# Side-chain substitutions in a minibinder against CheX

The target was the chemotaxis protein CheX from Eubacteriales, possibly a single domain of it: MDANHVNPFLRAVELVLGQLGISDIKKGEVKVKDEMYVDRDITAFLGIVGEVKGNVFYSFDFQTAIKIVSCMVGMPVTELREFERSALAELANMITGNAVGGLKGFRDLDITPPSVIMGHDIFFVMGTVPTLMISIESSVGVIEVNFGLES

The starting design was a 94-residue minibinder: SKYSAERDEIIRKYNSLSPEKREKVIKEMIKIMYELVNPGEESDDDIVDEYYDKNKDKPPVMVFVFYLILRRFASDDDDDDDDAVDRFLKLLLD

Here is the predicted structure of the unmutated complex.
Amino acid sequence: MDANHVNPFLRAVELVLGQLGISDIKKGEVKVKDEMYVDRDITAFLGIVGEVKGNVFYSFDFQTAIKIVSCMVGMPVTELREFERSALAELANMITGNAVGGLKGFRDLDITPPSVIMGHDIFFVMGTVPTLMISIESSVGVIEVNFGLES
Amino acid sequence: SKYSAERDEIIRKYNSLSPEKREKVIKEMIKIMYELVNPGEESDDDIVDEYYDKNKDKPPVMVFVFYLILRRFASDDDDDDDDAVDRFLKLLLD
């Protein structure tokens, strides 16, 4: 378990959400899990490839996702239709793109296109590494980040 | 990186615009966003002015965020999306 992976993601979330006007970013709970399990309302996810590889999942309650998308589009939204889900996919891309720049000692890292799933009680089958979960608190709610990265 | 280079290019182009053209860019983006968020509704000048006032002081990186959202949404398979991206780029490149 390498705690060095926590700070790049925390800083990336703080940077990206800060650009959207979302404040009070704080690291909450951090856990190591044997399996990837997510019980929120919506999850955006993508892969990291290269010298470090694995998957990253960003999960939100509905109210948190609505508030974030409202900040991204500059006006209130009330639903998570295809357009709003595409904005969350782009959020995942922006956060992960910034986070990989902070993974020290690794080169030639890239990210895959993001996907979005709406649903509860989701189990993901991942590679051979344990899952690290970071709960990130903010003025709009919790962003739960789950990832398993191996080098 | 490709992301950083594209971000810097969009921000650079936006910052090179006159204040009048920057206002037009933001108002066009608001029109596009409003109609996407509110399917079946059309924006009017009062709505556009309201959201322009709420968004005009946001940093230029927000223009890049709008661009990325539109591009991602457009790439999912609709030629109406190409028109929105083209309108945005025309305002920036003009």
């Amino acid at each position: 378990m390498d705690a060095n992976h926590v700070n790049p993601f925390l800083r990336a979330v703080e940077l990206v959400l800060g650009q959207l006007g979302i404040s009070d970013i704080k690291k909450g709970e951090v856990k190591v899990k044997d399996e990837m399990y997510v019980d929120r309302d919506i999850t955006a996810f993508l892969g990291i490839v290269g010298e470090v590889k694995g998957n990253v999942f960003y999960s939100f309650d509905f109210q948190t996702a609505i508030k974030i998308v409202s900040c991204m589009v500059g006006m209130p939204v009330t639903e998570l239709r295809e357009f709003e889900r595409s904005a969350l996919a782009e959020l995942a891309n922006m956060i992960t793109g910034n986070a990989v720049g902070g993974l020290k000692g690794f080169r030639d890292l890239d990210i895959t296109p993001p996907s979005v799933i709406m649903g509860h009680d989701i189990f993901f089958v991942m590679g051979t590494v344990p899952t690290l979960m970071i709960s990130i608190e903010s003025s709009v709610g919790v962003i739960e980040v789950n990832f398993g990265l191996e080098s | 990186s490709k992301y950083s280079a594209e971000r810097d290019e969009i921000i650079r182009k936006y910052n090179s615009l006159s204040p009048e053209k920057r206002e037009k860019v933001i108002k066009e983006m608001i029109k596009i966003m409003y109609e996407l968020v509110n399917p079946g509704e059309e924006s009017d000048d009062d709505i556009v002015d309201e959201y322009y006032d709420k968004n005009k002081d946001k940093p230029p990186v927000m223009v890049f965020v709008f661009y990325l959202i539109l591009r991602r949404f457009a790439s999912d398979d609709d030629d109406d999306d190409d028109d929105a991206v083209d309108r945005f780029l025309k305002l920036l490149l003009d």

The site on CheX combined a hydrophobic surface, including L20, M72, V73, M75, F83 and M94, with polar residues such as Q19, S86 and E90. Binder helix 4 lay against the helical part of this site, while helices 2 and 3 met the target loop running from G74 to R81.

All structures and outcomes here were computed from a model and remain plausible but untested predictions. Each mutant was made from, and compared with, the best design so far, called the baseline. Substitutions always refer to the binder.

## Around target F83 and the adjoining loop

The L36→E/K58→I mutant was predicted to bind CheX less avidly than the baseline. In binder helix 2, L36 had rested against target F83. Glutamate kept that contact but put a charge beside an aromatic ring, probably a poorer match. Binder K58, in a loop, had only grazed target C71 and G74, and isoleucine found no lasting partner.

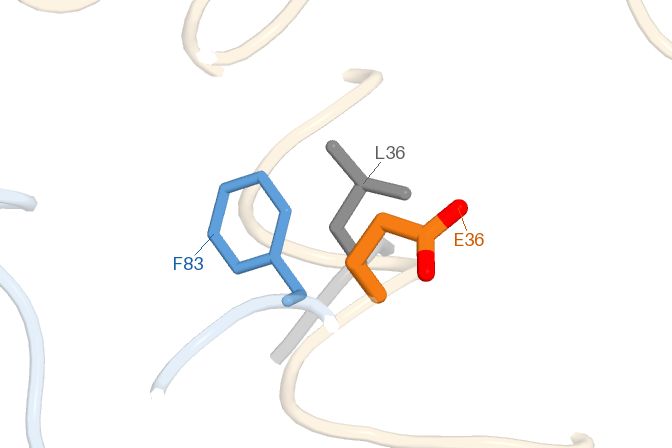
L36→E beside target F83, with the old side chain in gray, the new one in orange and the target in blue. Here and below, any dashes link polar atoms that lie close in one sampled model; the discussion ignores those that don't recur across predictions.

For V37→Y/Y51→V, the computed affinity declined. Tyrosine at binder position 37 stayed on target V77 and hydrogen-bonded to E84 and the T78 backbone, but gave up valine's contact with F83 and its backbone hydrogen bond to R81. In helix 3, the smaller V51 reached target M75 but no longer P76. The new polar bonds apparently did not repay these losses.

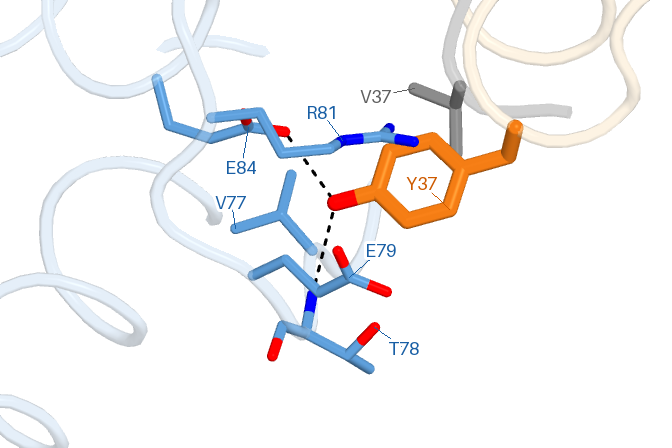
V37→Y among target V77, T78, E79, R81 and E84, with the old binder laid onto the new pose.

Next came Y3→R/F73→I, and the prediction was reduced binding. In binder helix 1, arginine exchanged tyrosine's packing against target M94 for a salt bridge to E90. In helix 4, F73 had spanned target E82, F83 and S86, whereas isoleucine reached only F83. The broad rings may have been worth more than an extra charge pair.

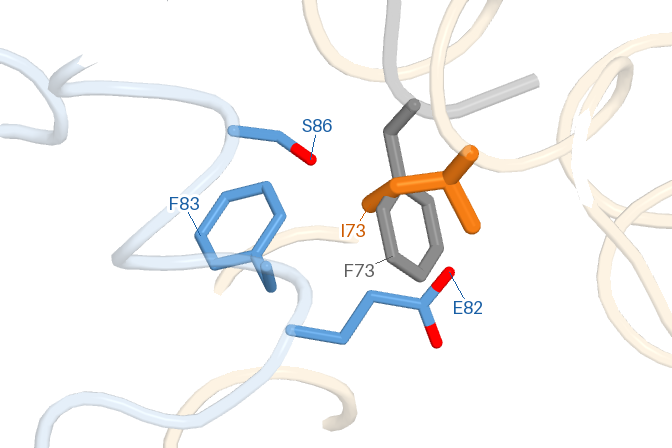
F73→I with target E82, F83 and S86.

## Helix 4 against the target helices

The K58→W/M62→F mutant was expected to bind far less avidly than the baseline. Tryptophan merely brushed target V73 and G74, and phenylalanine met target L20 as methionine had. Nearby, binder V65 lost target L20 and binder F66 lost target V73, suggesting that the added bulk disturbed neighboring packing.

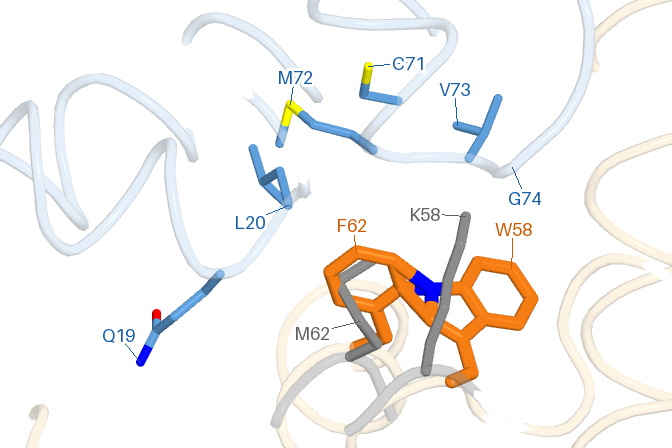
M62→F and K58→W near target Q19, L20 and C71 through G74.

For M33→W/R72→I, the modelled affinity fell sharply. Binder R72 had lain along target S86, A89, E90 and P114, forming a salt bridge with E90. Isoleucine, short and uncharged, lost both the bridge and P114. In helix 2, W33 kept target F83 but traded V73 for M75. The missing charge pair was a plausible cause, although tryptophan could have contributed.

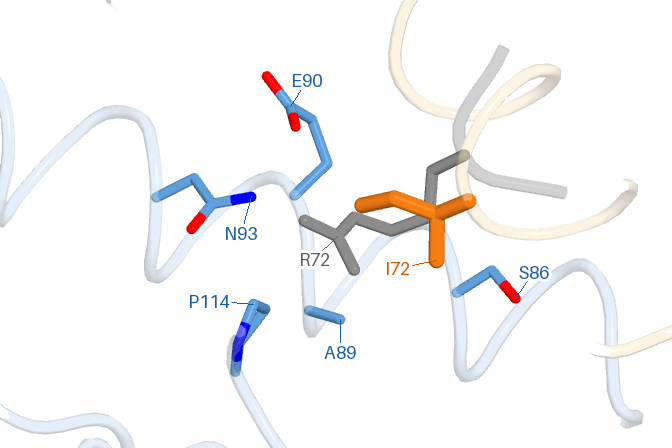
R72→I with target S86, A89, E90, N93 and P114.

## The target loop from G74 to R81

With I30→F/Y34→F, the predicted call was weaker binding. In binder helix 2, I30 had hardly reached target M75, while phenylalanine settled against both G74 and M75. Binder F34 kept M75 without its hydroxyl. However, binder N55 stopped packing against target G74 and binder M62 left target L20, so the local gain may have cost fit elsewhere.

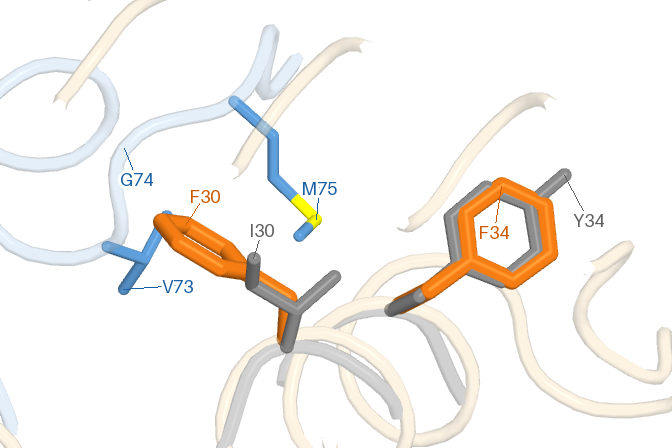
I30→F and Y34→F beside target V73, G74 and M75.

The I30→Q/P39→S mutant was predicted to bind much less avidly than the baseline. Binder I30 had sat at the edge of target M75, and the binder's loop residue P39 against target R81. Both replacements were more polar, and serine generally makes a loop more flexible than proline does. The mutant could not be placed reliably on CheX, so no new contacts were available to explain the drop.

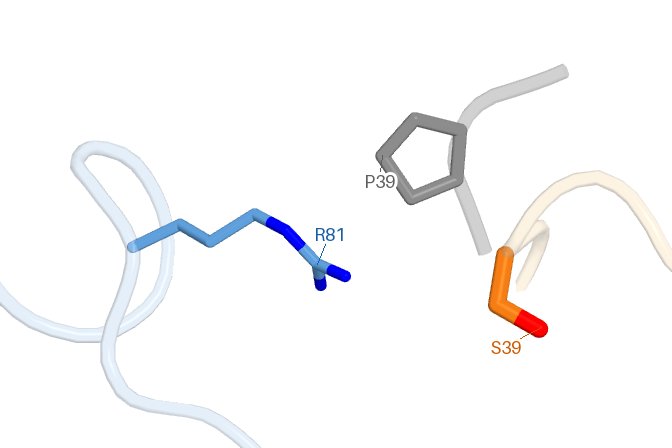
P39→S near target R81, with the variant laid onto the earlier design's pose.

For N55→D/K58→R, the expected affinity declined. In binder helix 3, N55 had touched target G74 and hydrogen-bonded to its backbone. Neither new residue held a steady contact. Aspartate lacks asparagine's hydrogen-bond donor, which could explain why so similar a shape lost the interaction.

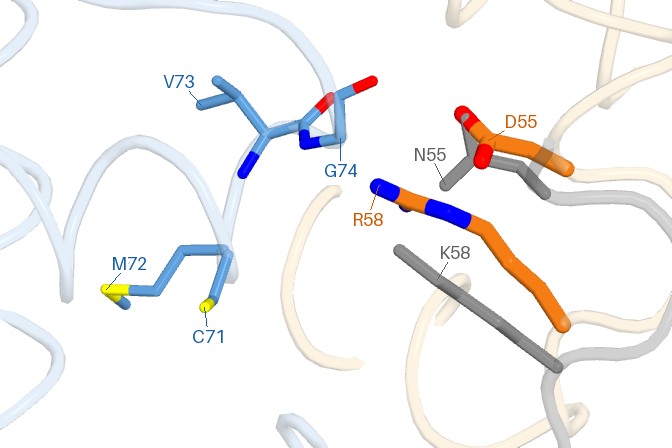
N55→D and K58→R near target C71, M72, V73 and G74.

## From target L20 across to E90

For V65→I/D78→N, the prediction was enhanced binding. In binder helix 4, V65 had touched target L20, and isoleucine, one carbon larger, reached Q19 as well. Binder position 78, in a loop, had no stable contact before or after. Fuller packing at position 65 was the likelier explanation, though removing a negative charge may also have helped. Both substitutions entered the baseline.

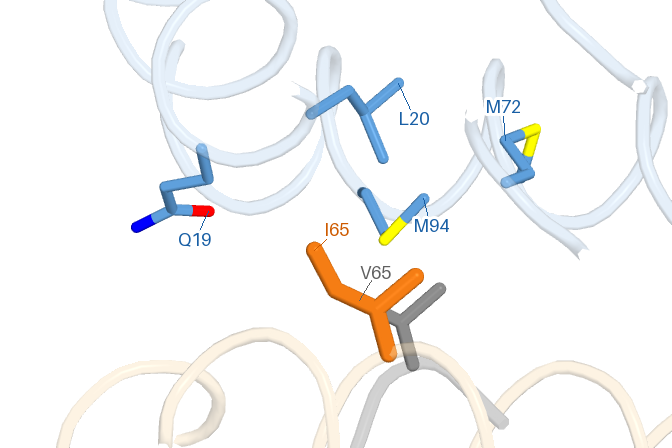
V65→I among target Q19, L20, M72 and M94.

The R72→T/D76→Y mutant was expected to bind less avidly than this new baseline. Threonine replaced the salt bridge to target E90 with a hydrogen bond and gave up packing against A89 and P114. Farther along helix 4, tyrosine only skimmed target S86 and A89, apparently too little to make up for arginine's reach and charge.

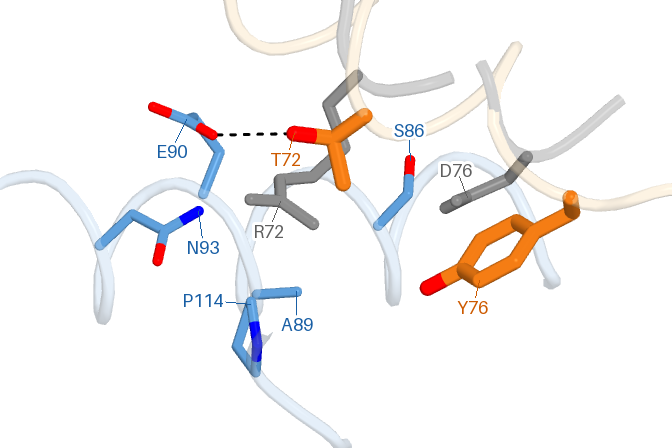
R72→T and D76→Y with target S86, A89, E90, N93 and P114.

For L36→S/I65→R, the computed affinity dropped steeply. Serine still touched target F83, though with less nonpolar surface to offer. Arginine hydrogen-bonded to the target M72 backbone but abandoned Q19 and L20, and binder V61 and M62 lost their contacts with that pair too. A long, charged side chain probably suited this largely hydrophobic patch poorly.

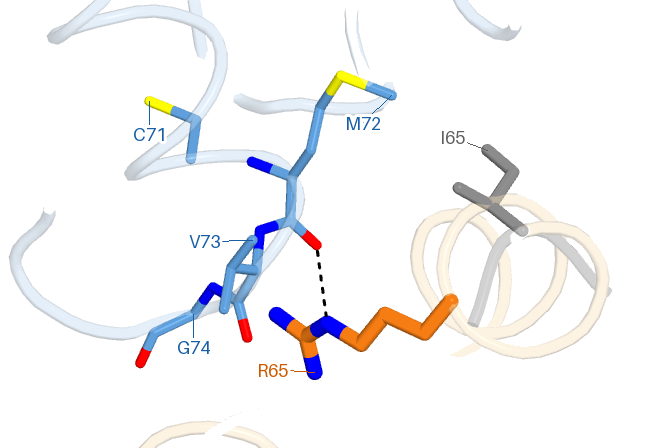
I65→R near target C71, M72, V73 and G74, with the old binder laid onto the new pose.

Next came P39→S/I65→T, with a prediction of greatly reduced binding. Serine hydrogen-bonded to target R81 where proline had packed against it. Threonine met target M72 instead of Q19 and L20, and binder M62 again lost target L20. Both mutants carrying P39→S had now fared very poorly, as had both with a polar residue at position 65, so either substitution could have been responsible.

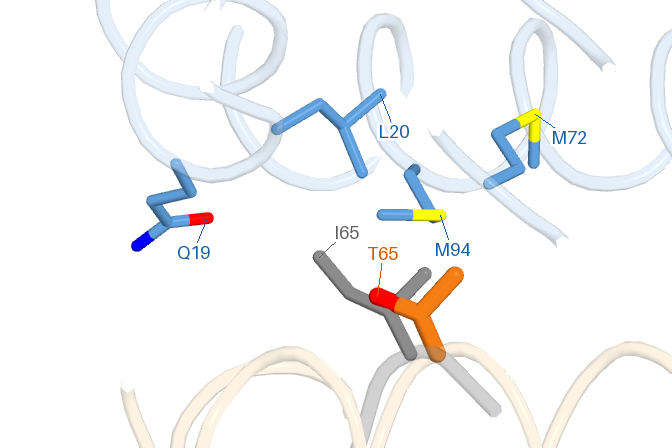
I65→T among target Q19, L20, M72 and M94.

The R7→K/L68→A mutant was predicted to bind more avidly than the baseline. In binder helix 1, R7 had just grazed target Q19, and lysine made no steady contact. In helix 4, alanine kept leucine's contact with target E90 but lost M94. Binder Y3 left target Q19 and N98 and hydrogen-bonded to E90, while binder I69 gained target A87 and E90. The smaller residue at position 68 may have let its neighbors settle against that target helix, although it was never tried alone. Both substitutions were carried forward.

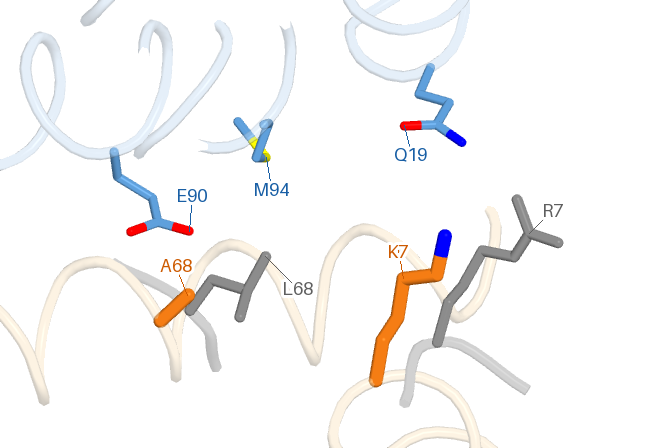
L68→A and R7→K with target Q19, E90 and M94.

For Y3→F/R72→Q, the modelled affinity declined. Without its hydroxyl, binder residue 3 lost the hydrogen bond to target E90 and scarcely reached M94. Glutamine stayed against target S86, A89 and E90 and hydrogen-bonded to N93, but lost the salt bridge and P114. Each substitution removed a polar partner of target E90, which likely explained the decline.

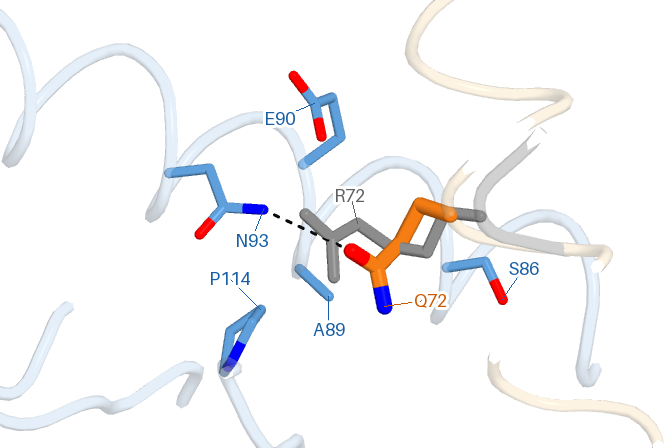
R72→Q with target S86, A89, E90, N93 and P114.

With L36→K/M62→N, the predicted call was reduced binding. Lysine stayed against target F83, again placing a charged residue beside the ring. Binder M62 had bridged target L20 and M72, whereas the shorter, polar asparagine only brushed Q19. Binder D76 also came close to target E82, possibly adding repulsion to the lost hydrophobic packing.

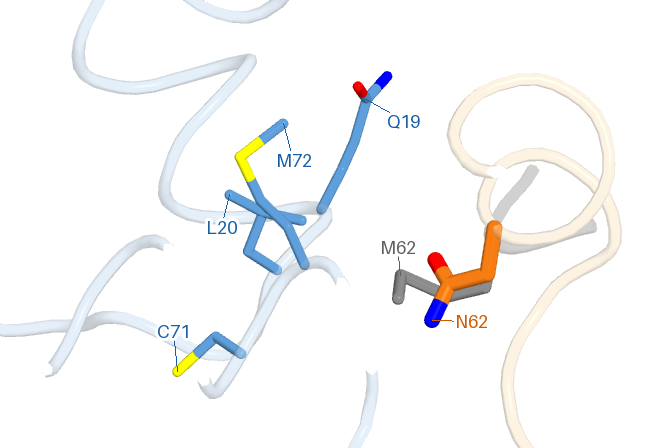
M62→N near target Q19, L20, C71 and M72.

## The whole interface

The best design carried R7→K/V65→I/L68→A/D78→N, had a confidently modelled interface, and was predicted to bind better than the start: SKYSAEKDEIIRKYNSLSPEKREKVIKEMIKIMYELVNPGEESDDDIVDEYYDKNKDKPPVMVFIFYAILRRFASDDNDDDDDAVDRFLKLLLD

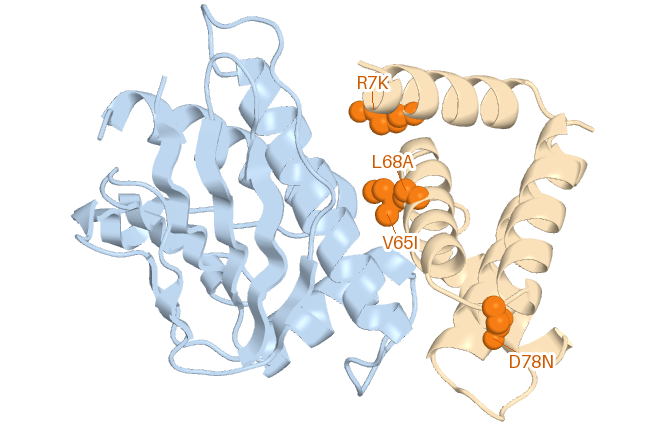
The final complex, with CheX in pale blue, the binder in pale orange and the side chains that differ from the start as orange spheres.

Because substitutions came in pairs, the lessons for single positions remained inferences. The predictions favored a binder whose helix 4 covered target L20, M72 and M94 with moderately sized hydrophobic side chains, methionine at 62 and isoleucine at 65. Around target E90, they favored a salt bridge from binder R72, a hydrogen bond from Y3, and a small residue at 68 beside the well-packed I69.

Target F83 was best served by nonpolar binder residues M33, L36, V37 and F73. Along the target loop, the preferred design kept binder Y34 and Y51 against M75, proline at 39 beside R81, and a neutral amide at 55 for the G74 backbone.

The predictions disfavored mutants with polar or charged residues at binder positions 36, 62 or 65, replacements of P39 or R72, or new aromatic bulk at 30, 33, 37, 58 or 62. An added hydrogen bond or salt bridge was no assurance of better predicted binding when existing packing was lost with it.